User: Which surface of the target does the binder cover? The target is a DUF3850 domain-containing protein from Enterococcus, and the binder is a 94-residue minibinder.

Target: MTHELKILPVYFEAVVNERKQFEIRKNDRDFQVGDQLILKEWNKDGFTGKSCQSEITYITDYLQKNGYVVLSIRVGELENEKL

Starting binder: DKLVKKAAKEVVKLAKKLEKNGDVGVDGMKKIIKLIHDAEKKMSKKQKKAFVRALKKKEKENPAFGEDIAFVAMQFKDDDEELEAFEKEFGYNQ

This is the structural model for those sequences.
């Protein structure tokens, strides 16, 4: 499955540079290990036009409120807007 | 206030250590989650509110974890409306 998720610019930059290797989300999409995440850079003015592909490698609800998960993600190389 | 400030500093210190060591995935975040959970067990509702605010003030010091730290701390507040507003503002919802 492929999921499109919004991400704020500061975290988008961190994920793209592999300085952040997880996401915490409400699990209303039935996330599965092996699913693709398209992280779309977004702020209060809307989508910036940047996106990043990643894959879910591990899922845990460790000490989370019911319905929330922590996703281990691995960033792909091909979908970043490279300048 | 002393308890809350001390707890917030301990969380940020751990986050800085994890970033320095490259432990910026789920394993690192679990350590932060545990520390937040243990700290909040000793806090009143008012203290939990102050704790979330203190963590939000320090979010830029830990770019790998950022607002996720405050988000986890907010999960233990007994205020689902405020949590939902935070999710919308910072993109934790769909």
């Amino acid at each position: 499955m492929t999921h499109e998720l919004k991400i704020l610019p500061v975290y988008f930059e961190a994920v793209v540079n592999e300085r952040k290797q997880f996401e915490i989300r409400k699990n209303d999409r039935d996330f599965q290990v092996g699913d693709q995440l398209i992280l779309k850079e977004w702020n209060k003015d809307g989508f910036t036009g940047k996106s990043c592909q990643s894959e879910i490698t591990y899922i845990t609800d460790y000490l989370q409120k019911n319905g929330y998960v922590v996703l281990s993600i691995r960033v792909g190389e091909l979908e970043n807007e490279k300048l | 206030d002393k308890l809350v400030k001390k707890a917030a500093k301990e969380v940020v210190k751990l986050a800085k250590k994890l970033e320095k060591n490259g432990d910026v995935g789920v394993d690192g975040m679990k350590k932060i989650i545990k520390l937040i959970h243990d700290a909040e067990k000793k806090m009143s509702k008012k203290q939990k509110k102050a704790f979330v605010r203190a963590l939000k003030k320090k979010e830029k010091e830990n770019p790998a974890f950022g607002e996720d730290i405050a988000f986890v701390a907010m999960q233990f507040k007994d205020d689902d409306e405020e949590l939902e507003a935070f999710e919308k503002e910072f993109g934790y919802n769909q």

Expert: It covers a sheet face that includes the target's F22, I24, Y58, Y68 and V70, bordered by loops around K20 and L63 and a helix bearing Y11. All structures and binding changes here come from computation, with nothing measured at the bench.

User: The first trial mutates the binder with G66D+F71Y+L83F. G66 grazes the target's Y11, F71 rests on its I24 and Y68, and L83 meets its K65. What happens?

Expert: The combination is expected to hurt badly. No reliable bound arrangement emerges, so there are no new contacts to read and no way to assign blame.

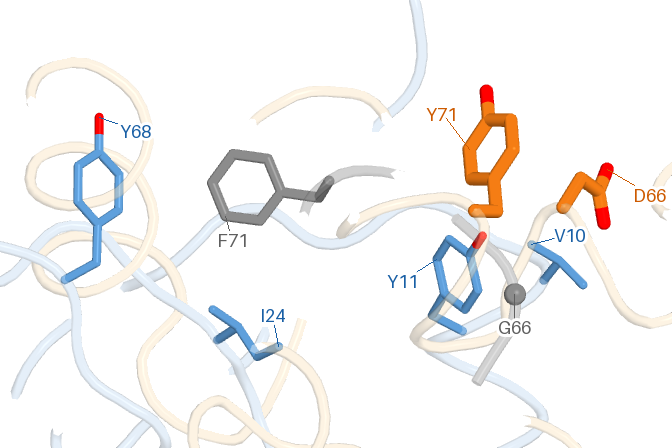
F71Y and G66D are overlaid on the earlier pose near target Y11, I24 and Y68, with old side chains gray, new ones orange and target residues blue. Throughout, dashed lines are the polar contacts of just the one model drawn; the text follows the consensus of the predictions, so the two can differ.

User: What about V26R+F71L+F76Y? V26 sits against the target's Y58, V70 and S72, F71 against its I24 and Y68, and F76 just reaches its L63.

Expert: This is predicted to bind far worse, and its placement is uncertain. A long, charged arginine may fit poorly on the largely nonpolar patch that valine covers, though the other mutations could contribute.

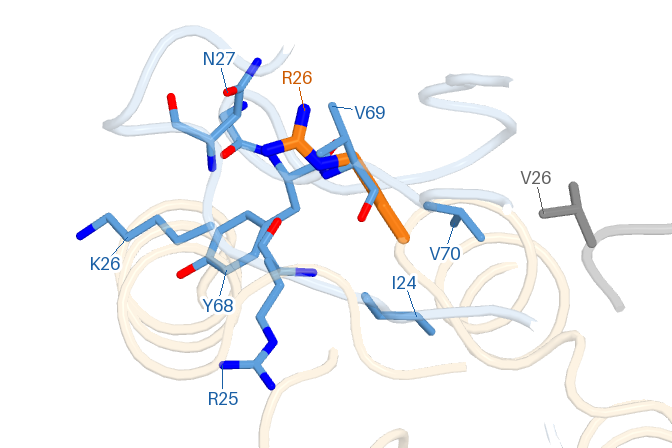
V26R is overlaid on the earlier pose near target I24, Y68 and V70.

User: And A64D alone? The backbone of A64 hydrogen-bonds to the target's K20.

Expert: It is expected to hurt greatly, leaving no trustworthy model of the complex. Aspartate might seem a natural partner for lysine, but perhaps this loop cannot accommodate a larger, charged side chain.

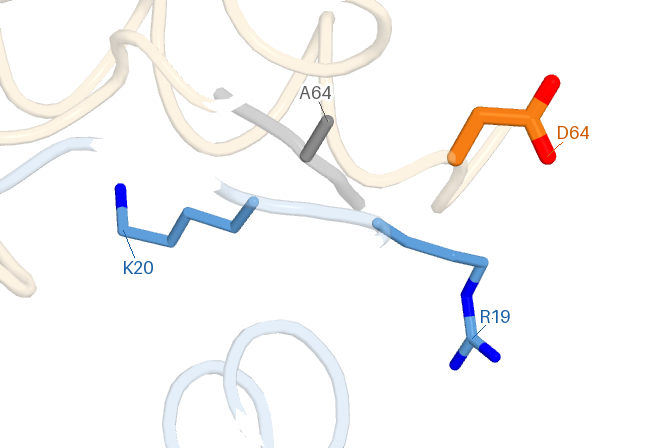
A64D is overlaid on the earlier pose beside target R19 and K20.

User: Next is V24T+E67S+F71Y. V24 touches the target's R19 and Q21, pairing backbones with Q21. E67 lies against the target's Y11, bonding through backbone and side chain, and F71 covers its I24 and Y68.

Expert: These are expected to help, and the variant becomes the incumbent. T24 keeps the backbone pairing and adds hydrogen bonds to the target's Q21 and R19 backbone. S67 keeps the backbone bond and contact with Y11, while Y71 has the same partners as before. Binder G25, E59 and N93 gain bonds to target Q21, Y11 and K6, respectively, and binder E87 loses some contact with target Y68.

Threonine has valine's shape but carries a hydroxyl, which plausibly suits this polar edge, although no mutation can take sole credit. Tyrosine at 71 is evidently tolerable in this company.

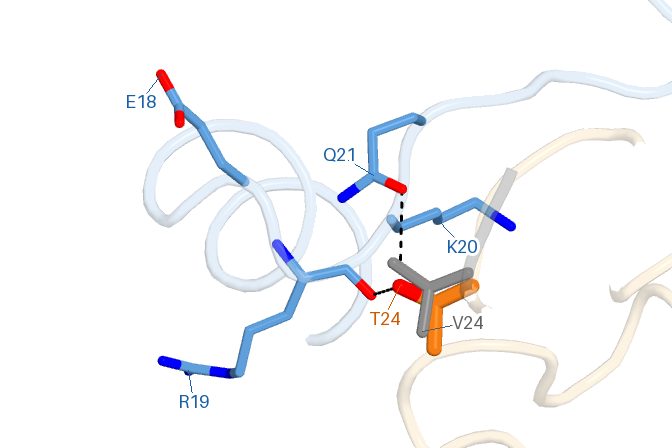
V24T is shown beside target R19, K20 and Q21.

User: How does A64D fare on this incumbent, where the original alanine's backbone bond is to the target's K20?

Expert: Again it is predicted to bind far worse, with no dependable placement. Seeing this in both backgrounds suggests that the difficulty lies with aspartate at this position.

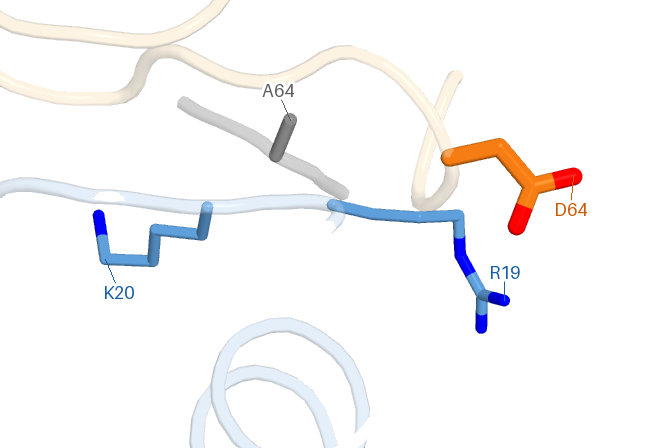
A64D is overlaid on the incumbent's pose near target R19 and K20.

User: Consider Y71M+F90L+Q94Y. Y71 covers the target's I24 and Y68, F90 leans on its L8, and Q94 hydrogen-bonds to its R29.

Expert: Together they are expected to hurt. M71 reaches only I24, L90 brushes the target's K6, L8 and W42, and Y94 lies against its E4 and K6. Binder L83 and E87 gain contact with target Y68 as Q75 loses it, and binder G25 and G91 lose their backbone bonds to target Q21 and R25. An aromatic ring at 71 may bridge I24 and Y68 better than methionine does.

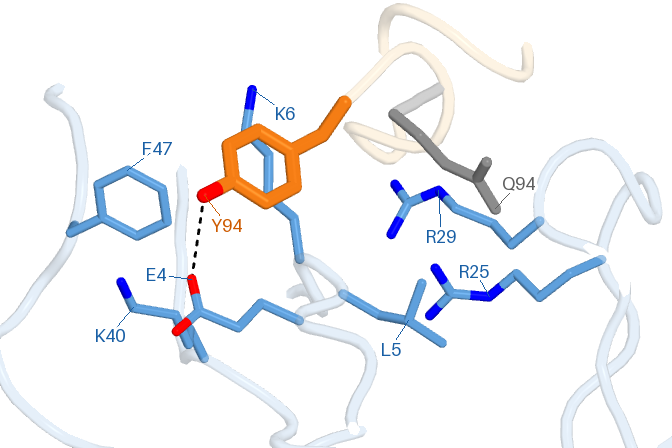
Q94Y is shown near target E4, K6 and R29.

User: What of T24E+K34M+V72Q? T24 bonds to the target's R19 and Q21, K34 skims its Y62 and L63, and V72 skims its I24 and Q64.

Expert: Predicted binding is far worse. M34 remains a light contact and Q72 gains a bond to target Q64. E24 touches R19 and keeps the backbone pairing but loses threonine's other bonds, while the bonds from binder G25 to target Q21 and binder N93 to target K6 vanish. The weakened network around Q21 is a possible cause.

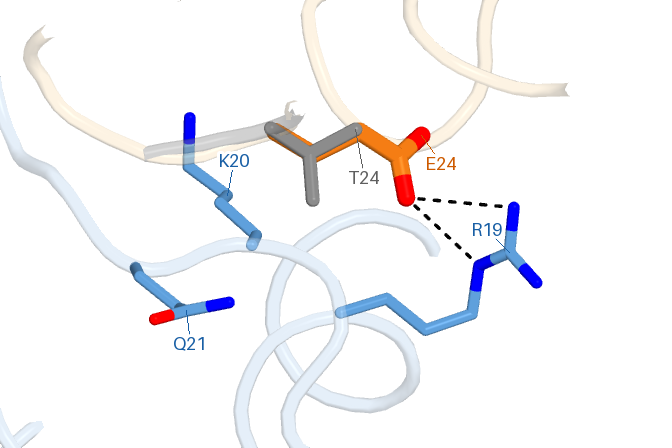
T24E is shown beside target R19, K20 and Q21.

User: Then comes F90K, where the phenylalanine rests on the target's L8.

Expert: This variant is predicted to bind better and takes over as the incumbent. K90 still rests on L8, although binder E59 loses its bond to target Y11 and binder L83 eases off target K65. The contacts do not explain the gain. Possibly lysine's carbon stem covers the leucine while its charged tip stays in water.

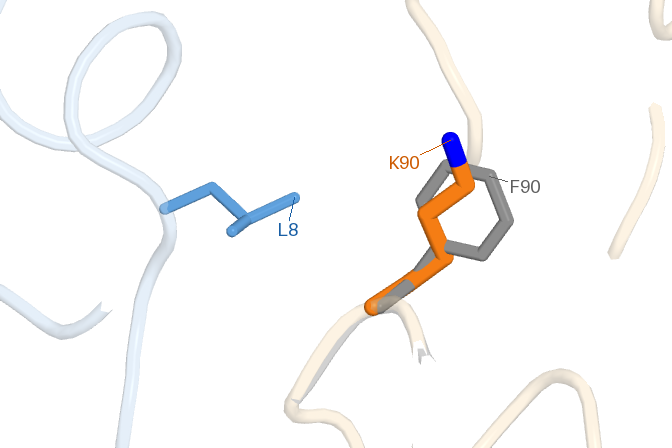
F90K is shown with target L8.

User: How about F65M? F65 lies against the target's F22.

Expert: That is expected to hurt. M65 still meets F22, but binder G25, A64 and G91 lose their backbone bonds to the target, and binder D68 comes near the like-charged target E23. Renewed contacts from binder T24 and E59 apparently do not compensate. The rigid ring may hold the binder in register better than a flexible chain.

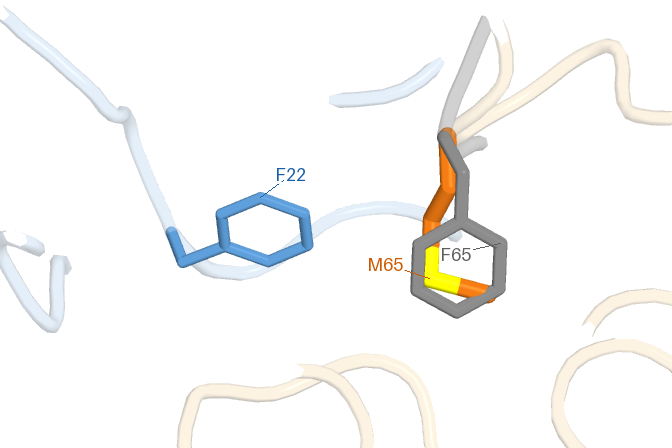
F65M is shown with target F22.

User: And N62L? The binder's N62 has no lasting contact with the target.

Expert: Predicted binding is essentially unchanged, so the incumbent stays. L62 only grazes the target's Y11, probably too lightly to matter.

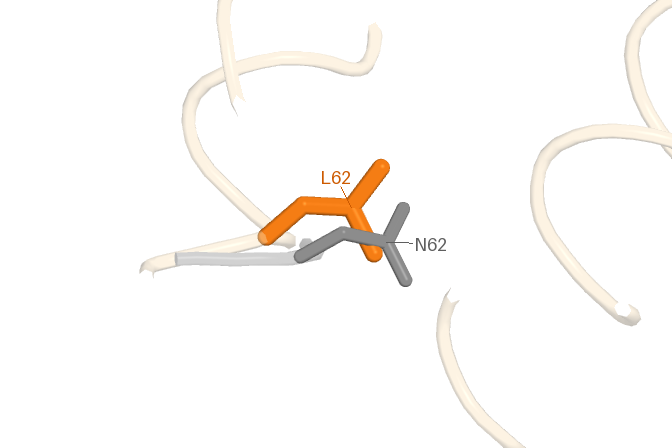
N62L is shown, with no target residue close enough to draw.

User: The binder's D23 also lacks a steady target partner. What does D23V do?

Expert: It is predicted to bind worse. V23 finds no partner either, binder N93 loses its bond to target K6, and binder L83 returns to target K65. Local contacts offer no explanation, though aspartate may help shape the loop that presents T24.

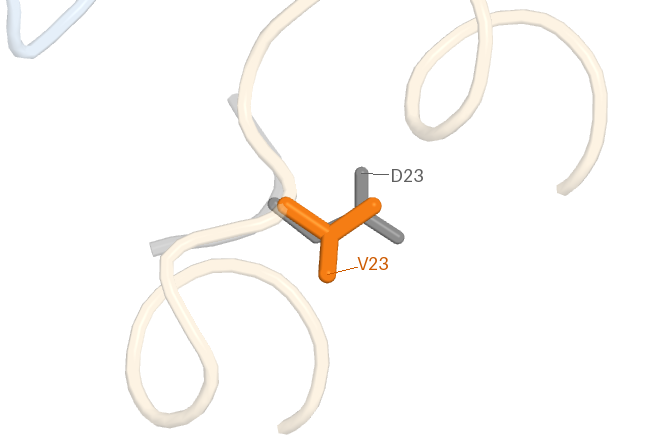
D23V is shown, with no target residue within drawing range.

User: Take G25N+S67D+Q94N. G25 makes a backbone bond to the target's Q21, S67 bonds to and touches its Y11, and Q94 brushes its L5 and R29.

Expert: The set is expected to hurt severely. D67 keeps serine's contacts, N94 bonds to R29, and binder L83 and Y92 settle against target K65 and R25. But N25 merely touches Q21, and binder T24, G91 and N93 lose bonds to target Q21, R25 and K6. Glycine may allow a backbone shape that the Q21 bonds need.

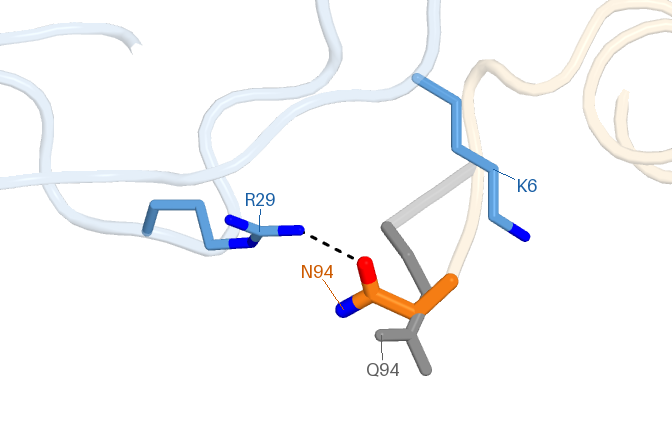
Q94N is shown near target K6 and R29.

User: What about A64E+F76E+N93Y? A64 bonds to the target's K20, F76 lies along its Q64 and K65, and N93 bonds to its K6.

Expert: The prediction is for worse binding. E64 forms a salt bridge with target R19 in place of the K20 bond, E76 only skims target L63, and Y93 hardly reaches K6. Binder T24 and G25 also lose bonds to target Q21. The new charge pair seems not to repay those losses.

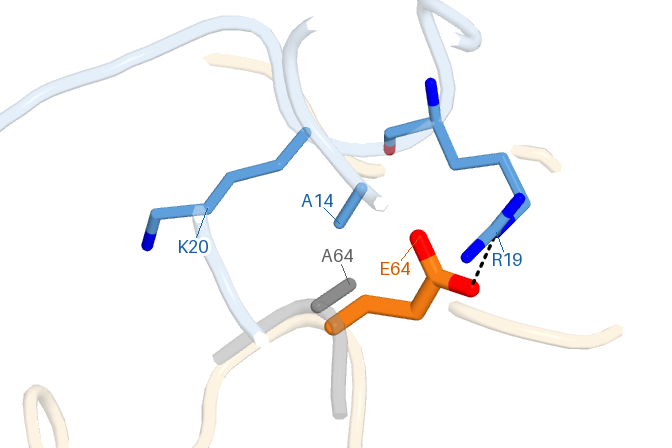
A64E is shown near target A14, R19 and K20.

User: And E89D? E89 makes only glancing contact with the target's W42.

Expert: No real change is predicted, and the mutation is not kept. D89 forms a salt bridge with target K44, but such a pair may be worth little if water competes for both charges.

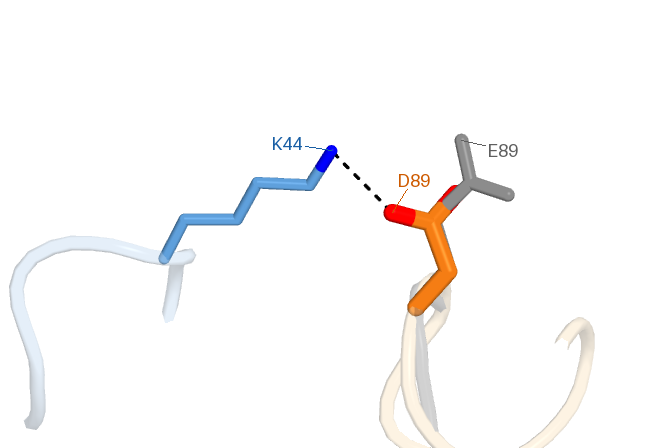
E89D is shown with target K44.

User: Now G25S+M29Y+N93L. G25 bonds to the target's Q21, M29 sits on its F22 and I24, and N93 bonds to its K6.

Expert: This one is predicted to bind far worse. Y29 keeps methionine's partners, but S25 and L93 make only faint contact where there were hydrogen bonds, and binder K34 slips off target Y62. Either those lost bonds or tyrosine's bulk could be responsible.

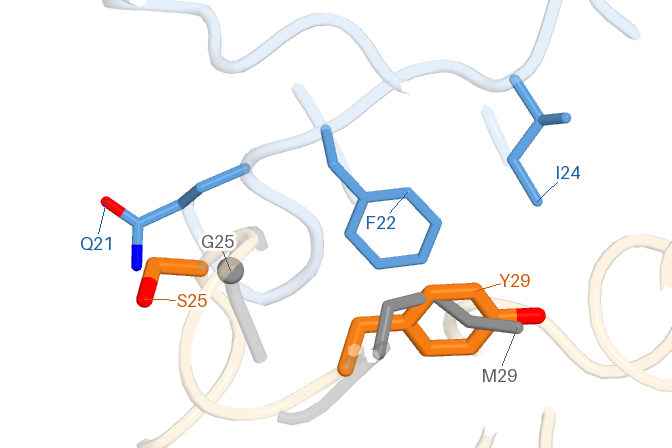
M29Y and G25S are shown near target Q21, F22 and I24.

User: What follows from G25P+L83F+Y92A? G25 has its bond to the target's Q21, L83 brushes its K65 and Y68, and Y92 brushes its I24 and R25.

Expert: They are expected to hurt heavily, and the binder cannot be placed with confidence. Proline restricts the backbone and has no amide hydrogen to donate, which could disrupt the loop at 25, but its effect is not isolated.

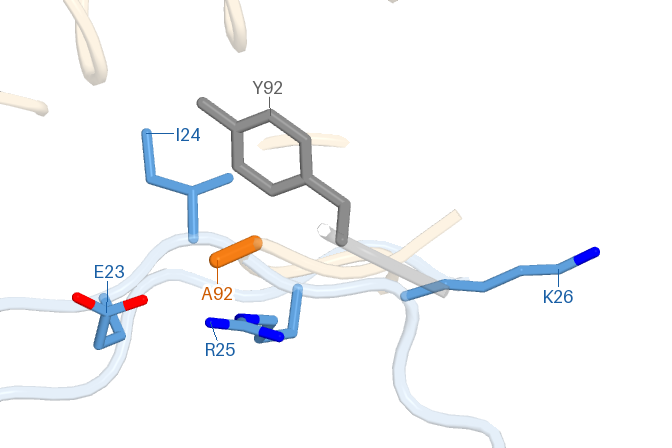
Y92A is overlaid on the incumbent's pose near target I24 and R25.

User: And F76W? F76 lies along the target's Q64 and K65.

Expert: Predicted binding stays about level, and the incumbent stands. W76 touches the same residues, so the larger ring appears to fit without adding anything.

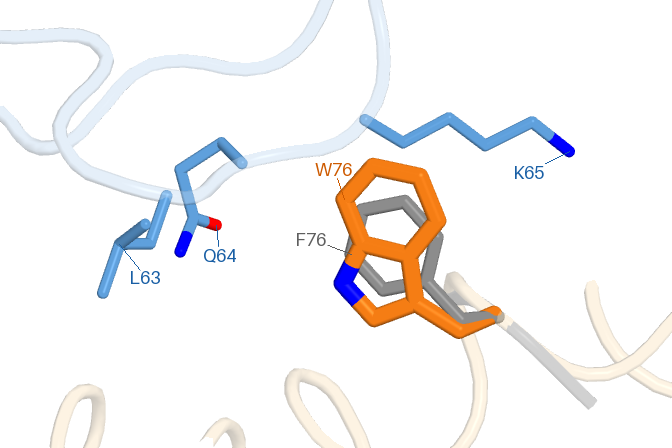
F76W is shown near target L63, Q64 and K65.

User: Which design comes out best, and what does this target want from a binder?

Expert: The best carries V24T+E67S+F71Y+F90K. It is predicted to bind far better than the start, with a confidently modelled interface.

Final binder: DKLVKKAAKEVVKLAKKLEKNGDTGVDGMKKIIKLIHDAEKKMSKKQKKAFVRALKKKEKENPAFGSDIAYVAMQFKDDDEELEAFEKEKGYNQ

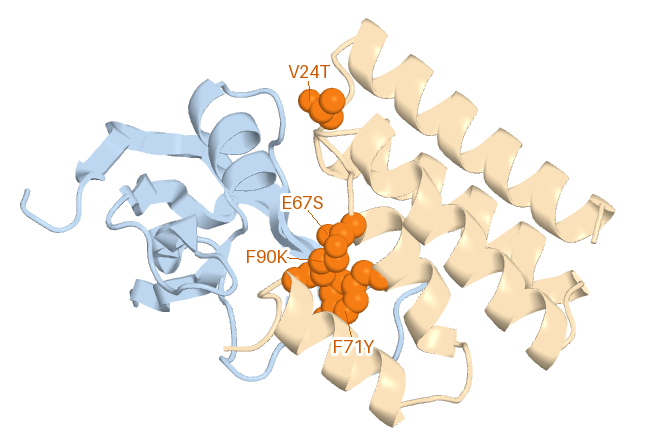
The final complex is shown with the target pale blue, the binder pale orange and the side chains that differ from the start as orange spheres.

The predictions favor nonpolar cover on the sheet: binder V26 on target Y58 and V70, M29 on target F22 and I24, and aromatic rings at binder 65 and 71 against target F22 and I24 with Y68. Binder I33 and H37 cover target L63, and either phenylalanine or tryptophan at 76 suits target Q64 and K65.

Around the rim, they favor polar partners. Binder T24 and G25 bond to target Q21, S67 to Y11 and N93 to K6, while binder D68 and D80 pair with target K20 and K65. Lysine is preferred to phenylalanine at binder 90, beside target L8.

They disfavor aspartate at binder 64, methionine at 65 and valine at 23, each tested alone. Replacing G25 also looks risky, though that evidence comes only from combinations. An added salt bridge brings no assured gain, and the modelled hydrogen bonds around the target's Q21 appear more worth protecting.